# Designing a nanobody against a DUF3284 domain-containing protein

Target, a DUF3284 domain-containing protein from Atopostipes: MEVVKKLNVPINYLFDVFEQSIQSDILAQTGKKLTEDEFTNFEYVKEFSKNNKATIHIEKYVRGQVYAYSTHTDKNTISVKYEVRSVDEQTSELRYSENIVSNGYLQKINDAFVGFIWGLLKKKRFKEMLNQIEQEYTG

Starting nanobody, numbered sequentially along its chain: QVQLQESGGGLVQPGGSLRLSCAASGSVAGILATGWYRQPPGKQREWVATIFDDGDKIYADSVKGRFAISRDNAKNTVYLQMNDLKPEDTAVYYCNAITDDGNSWGQGTQVTVSS

Predicted starting complex, target first:
Amino acid sequence: MEVVKKLNVPINYLFDVFEQSIQSDILAQTGKKLTEDEFTNFEYVKEFSKNNKATIHIEKYVRGQVYAYSTHTDKNTISVKYEVRSVDEQTSELRYSENIVSNGYLQKINDAFVGFIWGLLKKKRFKEMLNQIEQEYTG
Amino acid sequence: QVQLQESGGGLVQPGGSLRLSCAASGSVAGILATGWYRQPPGKQREWVATIFDDGDKIYADSVKGRFAISRDNAKNTVYLQMNDLKPEDTAVYYCNAITDDGNSWGQGTQVTVSS
Repeated sequence: MEVVKKLNVPINYLFDVFEQSIQSDILAQTGKKLTEDEFTNFEYVKEFSKNNKATIHIEKYVRGQVYAYSTHTDKNTISVKYEVRSVDEQTSELRYSENIVSNGYLQKINDAFVGFIWGLLKKKRFKEMLNQIEQEYTG
Repeated sequence: QVQLQESGGGLVQPGGSLRLSCAASGSVAGILATGWYRQPPGKQREWVATIFDDGDKIYADSVKGRFAISRDNAKNTVYLQMNDLKPEDTAVYYCNAITDDGNSWGQGTQVTVSS
């Protein structure tokens, strides 16, 4: 899945949102407080629900450029990348990329269509999140 | 967990109409999308229509204009109104609900379109 969107926010605001989200998640899951220069290559276990855990690995974090991570479970690996550039002082362009590699077990014929619908749902949720981030900007 | 119960299947003549119901129970607040799928005799299961939690609806090309998906939140029920039915619409129809941590299938309801 790939989404490219222009947001009426400065690029540094987007990375402030990323940094706060990453720090909050790591603190909630591990009890550790990290600075953003400690993000790249950091790995932690995240519990999404009871008995549903994933290993998160931050592949790369460079403020003003990229935030990439991977999520590993028994069933799949999901790689996520945000590539961001400044269009002007008040406008940014964000490219979201997601690649899912199934570990093969539950991808039966009809699961492929449910997976397709799940992908559409995730795209809708992601676009709504970007709209909220843009609307919350007061500058 | 979400449990799904389909109903409303039956035998109908070509050109007729049926309304399928998918009643959801259990952890229904977590449902993000509900869809209809069908398995024709001797064929693989295929997607028919989906309604998302925001009310957006999408349809397979083969049913667009003849089928309508809808939701009654008070009854936790999703409907598939099937109009202008054709013999090619003969299948077992299944409901599927997607949640944050997986999906659930109903047991299916038979629709037969025959002269």

All structures and binding effects here come from computer prediction, not laboratory measurement.

## 1. A33V+T50S

Problem: True or false: A33V+T50S weakens the starting nanobody's predicted binding.

Solution: False, it strengthens it. The starting design has no reliable placement on the target. In the mutant, V33 in CDR1 rests against the target's helical I117 and L121, while S50 in CDR2 only grazes I117. Valine plausibly suits this greasy surface, though neither change is tested alone. The mutant becomes the current lead.

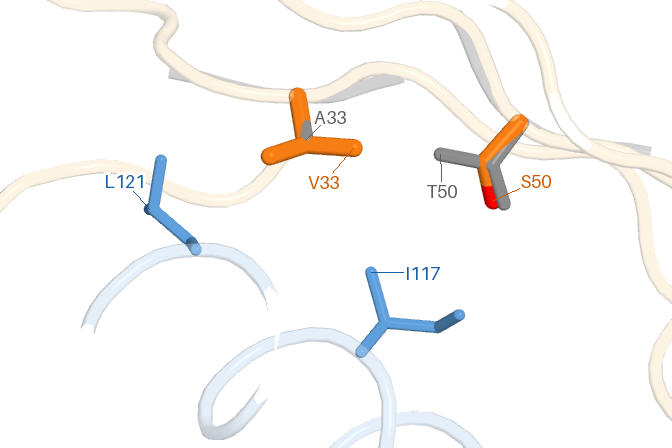
A33V+T50S beside target I117 and L121, with old side chains gray, new ones orange and target residues blue. Only one of the repeated predictions is pictured each time, with dashes for its possible hydrogen bonds; some don't hold up in repeat predictions, and the text doesn't count them.

## 2. D54E+I98A+N103E

Problem: Is D54E+I98A+N103E predicted to bind more strongly than the current lead, more weakly, or the same?

Solution: Far more weakly, with no dependable pose. In the lead, CDR2's D54 pairs with target K124, while in CDR3, I98 covers target V114, I117 and W118, and N103 touches V114. Shrinking I98 and placing a charge beside V114 could both hurt.

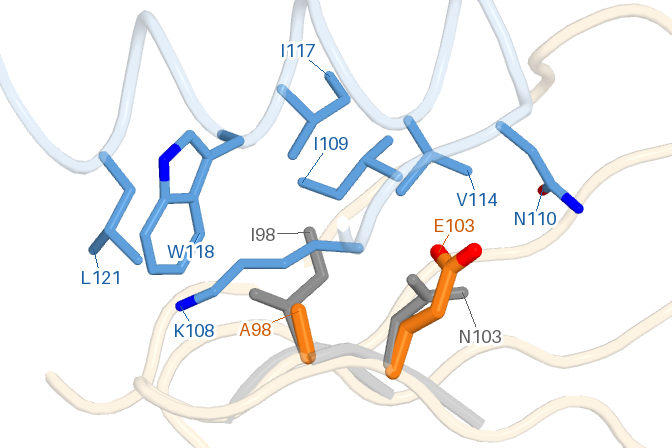
D54E+I98A+N103E overlaid on the earlier pose, showing positions 98 and 103 near target V114, I117 and W118.

## 3. L32I+N96D

Problem: Does the L32I+N96D mutant bind less well than the current lead in the model?

Solution: Yes, far less well, and its placement is uncertain. L32 in CDR1 normally meets target L121, and N96 in CDR3 meets V114. Aspartate may be costly against a nonpolar surface, but isoleucine's different branching could also matter.

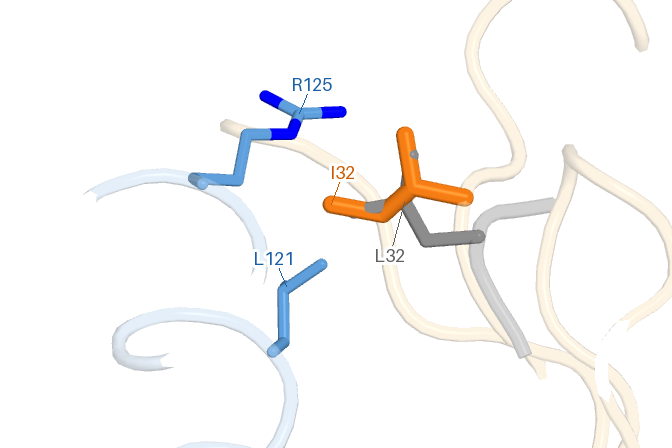
L32I from L32I+N96D, with target L121 and R125.

## 4. D53Y

Problem: True or false: D53Y makes the nanobody a weaker predicted binder.

Solution: False, it becomes stronger. CDR2's D53 gives up a salt bridge to target R125, but tyrosine lies against L121, K124, R125 and E128 and hydrogen-bonds to E128. Binder D100 takes over the pairing with R125. The ring probably helps by covering the hydrocarbon stems of these long side chains. This is the new lead.

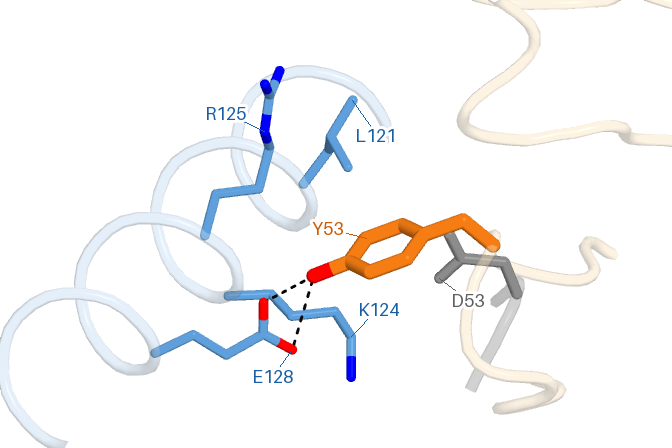
D53Y with target L121, K124, R125 and E128.

## 5. V33L+F52N+D54H

Problem: Sort V33L+F52N+D54H by predicted binding: stronger, weaker or unchanged.

Solution: Much weaker, without a trustworthy pose. The changes enlarge V33 beside target I117 and L121, replace CDR2's F52 ring over target L120, L121 and K124, and remove the acid that pairs with K124. Any of them could be responsible.

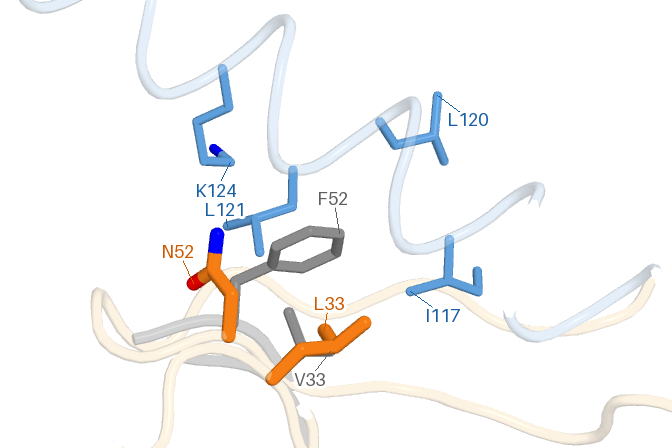
V33L+F52N+D54H overlaid on the earlier pose, showing positions 33 and 52 near target I117, L120, L121 and K124.

## 6. L32Q

Problem: Is the L32Q mutant expected to bind less well than the current lead?

Solution: No, about as well. Glutamine keeps leucine's contact with target L121 and adds a hydrogen bond to R125, while binder D100 loses its salt bridge to that arginine. The gain and loss may cancel. The lead keeps L32.

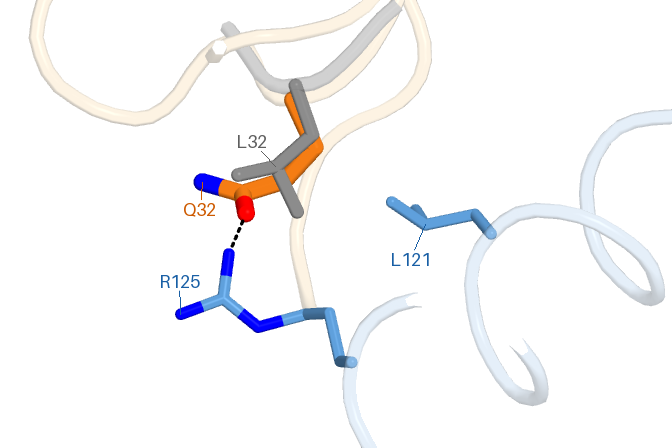
L32Q with target L121 and R125.

## 7. F52L

Problem: True or false: F52L lowers predicted binding.

Solution: True. Phenylalanine spans target L120, L121 and K124, whereas leucine reaches only K124. Being hydrophobic seems insufficient here without the ring's breadth.

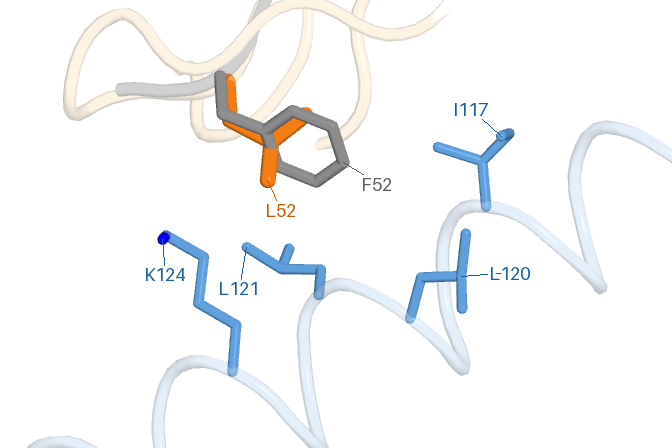
F52L with target I117, L120, L121 and K124.

## 8. L32S+N96D+N103S

Problem: Does L32S+N96D+N103S count as stronger, weaker or unchanged in computed binding?

Solution: Far weaker, and no clear pose emerges. The serines shorten side chains that touch target L121 and V114, and D96 puts a charge where asparagine brushes V114. N96D also appears in mutant 3, which makes it a suspect without isolating it.

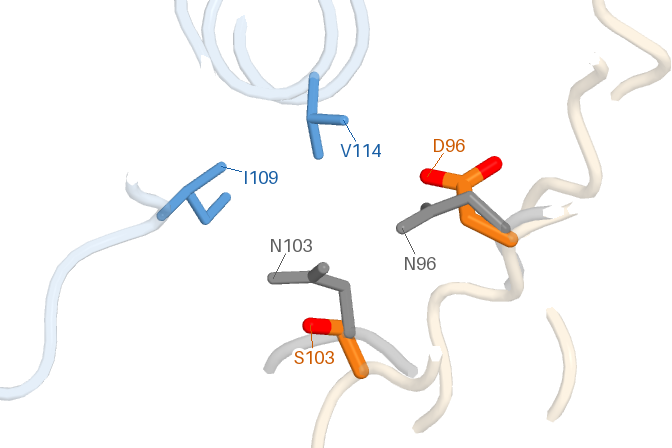
N96D+N103S from L32S+N96D+N103S, overlaid on the earlier pose near target I109 and V114.

## 9. D54E

Problem: Is the D54E mutant predicted to bind less well than the current lead?

Solution: Yes, less well. Glutamate keeps the packing and salt bridge with target K124 and no longer sits near the like-charged E128. However, binder Y53 loses contact with K124, so the longer acid may disturb its neighbor in this setting.

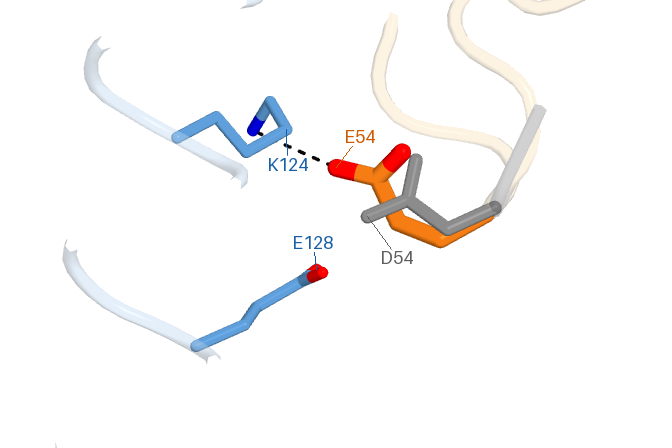
D54E with target K124 and E128.

## 10. Y53M+I98V+N103H

Problem: True or false: Y53M+I98V+N103H weakens modelled binding.

Solution: True, greatly, and the pose becomes unreliable. Methionine lacks the hydroxyl Y53 offers target E128, valine trims I98 over target V114, I117 and W118, and histidine adds bulk beside V114. Their effects cannot be separated.

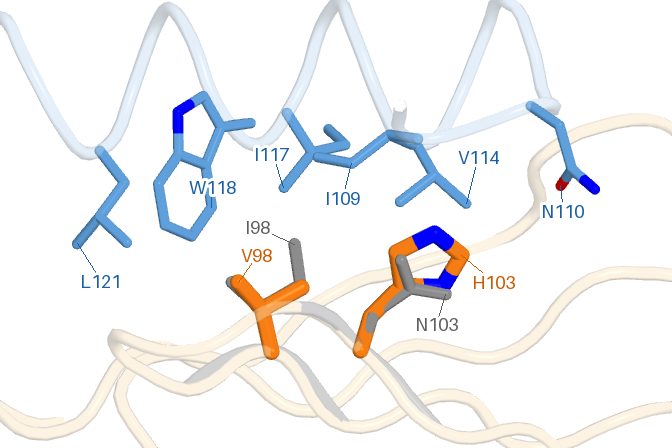
Y53M+I98V+N103H overlaid on the earlier pose, showing positions 98 and 103 near target V114, I117 and W118.

## 11. I98G

Problem: Sort I98G into a bin: stronger predicted binder, weaker predicted binder or no change.

Solution: Weaker. Isoleucine nestles among target V114, I117 and W118, while glycine merely skims W118. Binder F52 picks up I117, apparently too little to replace the lost hydrophobic filling.

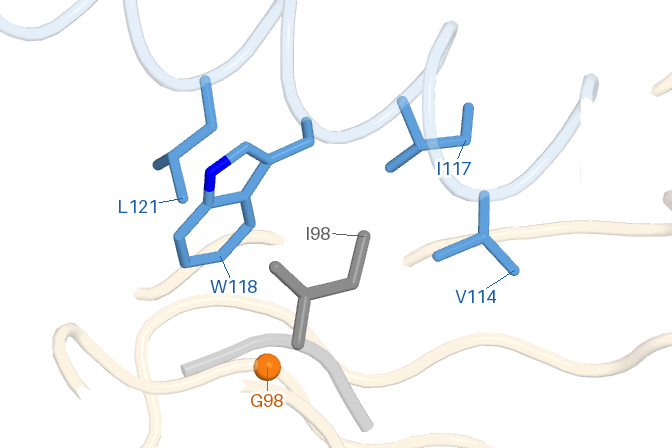
I98G with target V114, I117, W118 and L121.

## 12. D54E+D101L+G102E

Problem: In the model, does the D54E+D101L+G102E mutant bind less well than the current lead?

Solution: No, it binds better. In CDR3, D101 has no lasting target contact and G102 only brushes target W118. Now L101 settles against target F48, N52 and A54 on the strands and T73 in a loop, with a backbone hydrogen bond to N76. E102 forms a salt bridge with target K75, and binder D100 gains contact with F48 and a salt bridge to K122.

E54 still pairs with target K124, while binder D56 stops packing against it. Since D54E alone is unfavorable, the CDR3 pair is the likelier source of the gain. All three changes enter the lead.

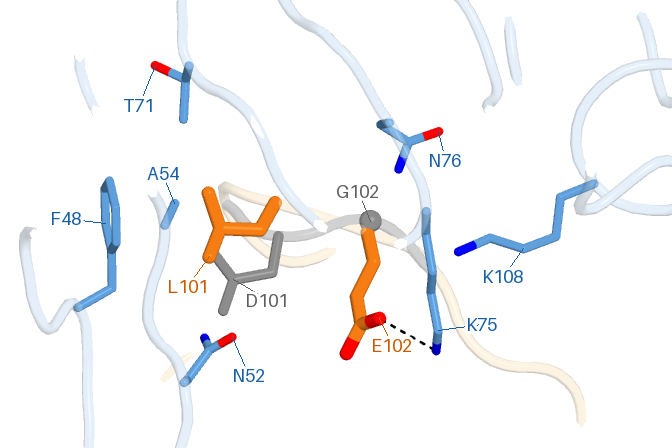
D101L+G102E from D54E+D101L+G102E, with the old binder overlaid on the new pose near target F48, N52, A54, K75 and N76.

## 13. D56E

Problem: True or false: D56E reduces predicted binding.

Solution: False, it barely shifts. Either acid at this CDR2 position makes a salt bridge with target K124. Binder E54 is no longer close to target E128, with no evident benefit. The lead retains D56.

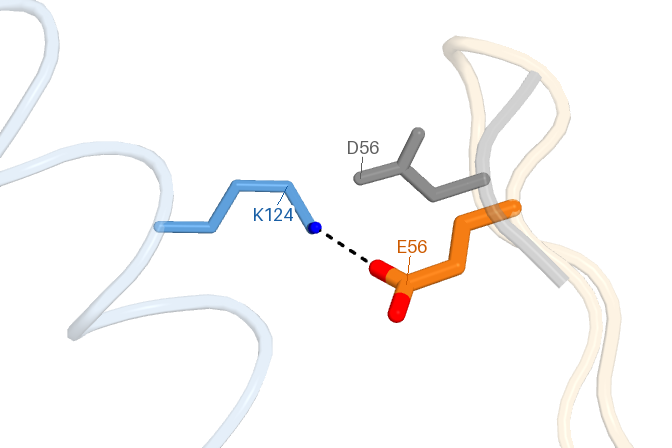
D56E with target K124.

## 14. L32E+D56I+I58E

Problem: Is L32E+D56I+I58E expected to be stronger, weaker or unchanged as a binder?

Solution: Much weaker, with no convincing placement. L32 now lies against target L121 and R125, D56 pairs with K124, and CDR2's I58 lightly touches I117 and L120. Bringing acids near hydrophobic residues while removing a salt bridge may explain the loss.

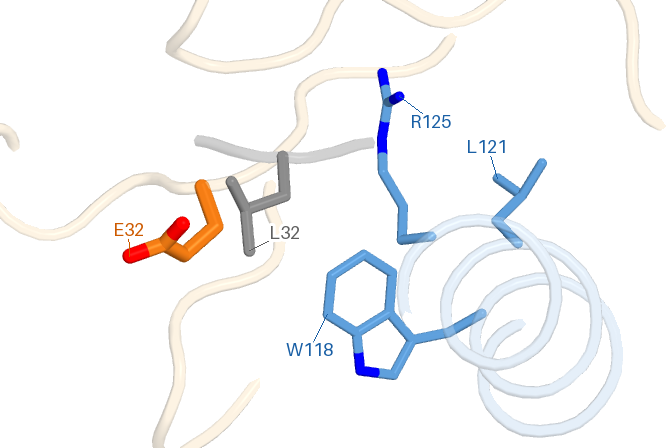
L32E from L32E+D56I+I58E, with target W118, L121 and R125.

## 15. L32Q

Problem: Made on the current lead, is L32Q predicted to bind less well?

Solution: No, better. Glutamine again touches target L121, and it trades leucine's packing on R125 for a hydrogen bond. Binder Y53 regains packing against target E128, although D100 loses its salt bridges to K122 and R125. The contacts do not fully explain the difference from mutant 6, but a change's value evidently depends on its surroundings. Q32 joins the lead.

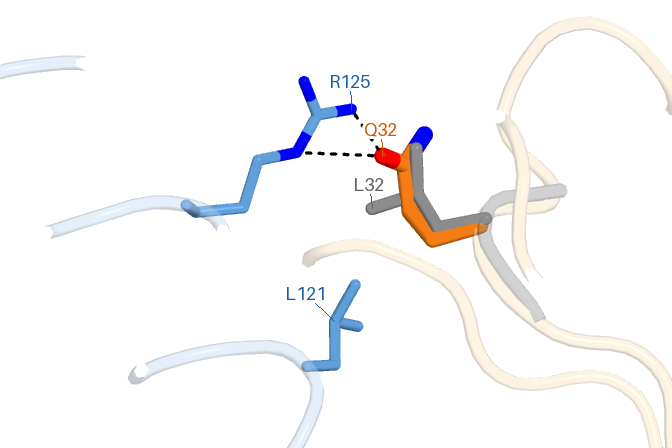
L32Q beside target L121 and R125.

## 16. E54R+I98V

Problem: True or false: E54R+I98V weakens computed binding.

Solution: True. Arginine pairs with target E128 in place of glutamate's partner, K124. Valine keeps target W118 but loses V114 and I117. Binder D100 recovers its salt bridges to K122 and R125, yet these do not compensate. The lost packing echoes I98G, though E54R may contribute.

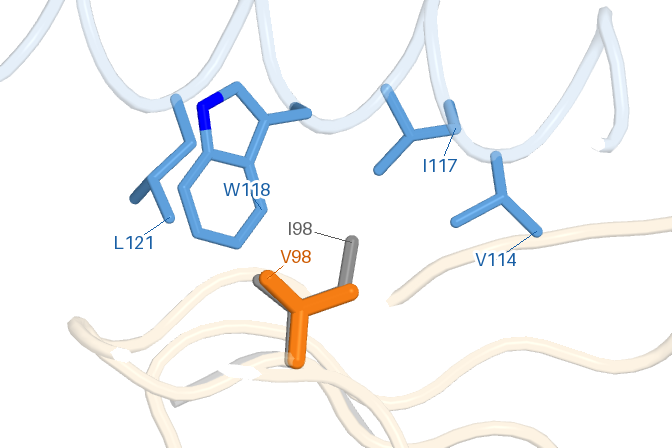
I98V from E54R+I98V, with target V114, I117, W118 and L121.

## 17. D100F

Problem: Sort D100F by predicted binding: stronger, weaker or unchanged.

Solution: Far weaker. Both aspartate and phenylalanine touch target F48 from CDR3, so the contacts do not explain the drop.

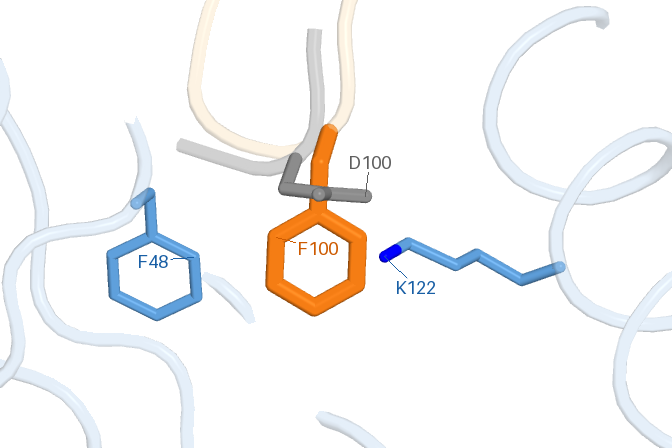
D100F with target F48 and K122.

## The final design

The best design is mutant 15, carrying L32Q+A33V+T50S+D53Y+D54E+D101L+G102E. It is predicted to bind far better than the start, with moderate confidence in the interface.

Final sequence: QVQLQESGGGLVQPGGSLRLSCAASGSVAGIQVTGWYRQPPGKQREWVASIFYEGDKIYADSVKGRFAISRDNAKNTVYLQMNDLKPEDTAVYYCNAITDLENSWGQGTQVTVSS

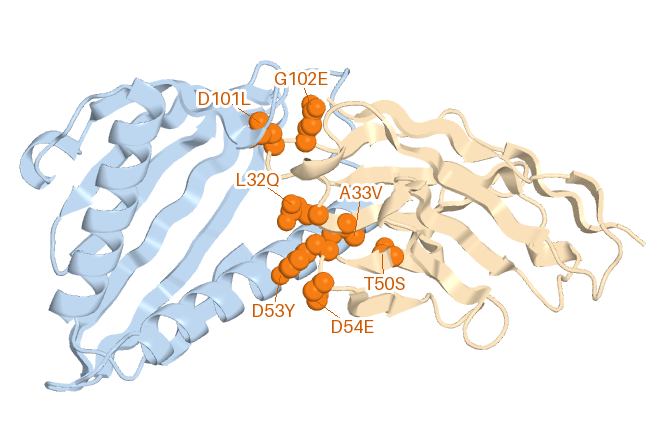
The final complex, with the target pale blue, the binder pale orange and side chains that differ from the start as orange spheres.

## What this target wants

The predictions favor hydrophobic cover for the target's helical surface from F113 to L121. Binder V33, the broad ring of F52 and a full-sized I98 provide it, with framework Y37, W47 and W105 covering F113, V114 and I117.

At the charged end of that surface, they favor Y53 lying across target K124, R125 and E128, acids at binder positions 54 and 56 facing K124, and, in the final setting, Q32 hydrogen-bonding to R125. They also favor extending CDR3's reach, with a hydrophobic L101 near target F48 and an acidic E102 beside K75, a pair tested only together.

The predictions disfavor smaller side chains at binder positions 52 and 98 and phenylalanine at 100. New acids near target V114 look risky, though they appear only alongside other changes. Extra salt bridges are no sure route to stronger predicted binding, especially when hydrophobic packing is lost.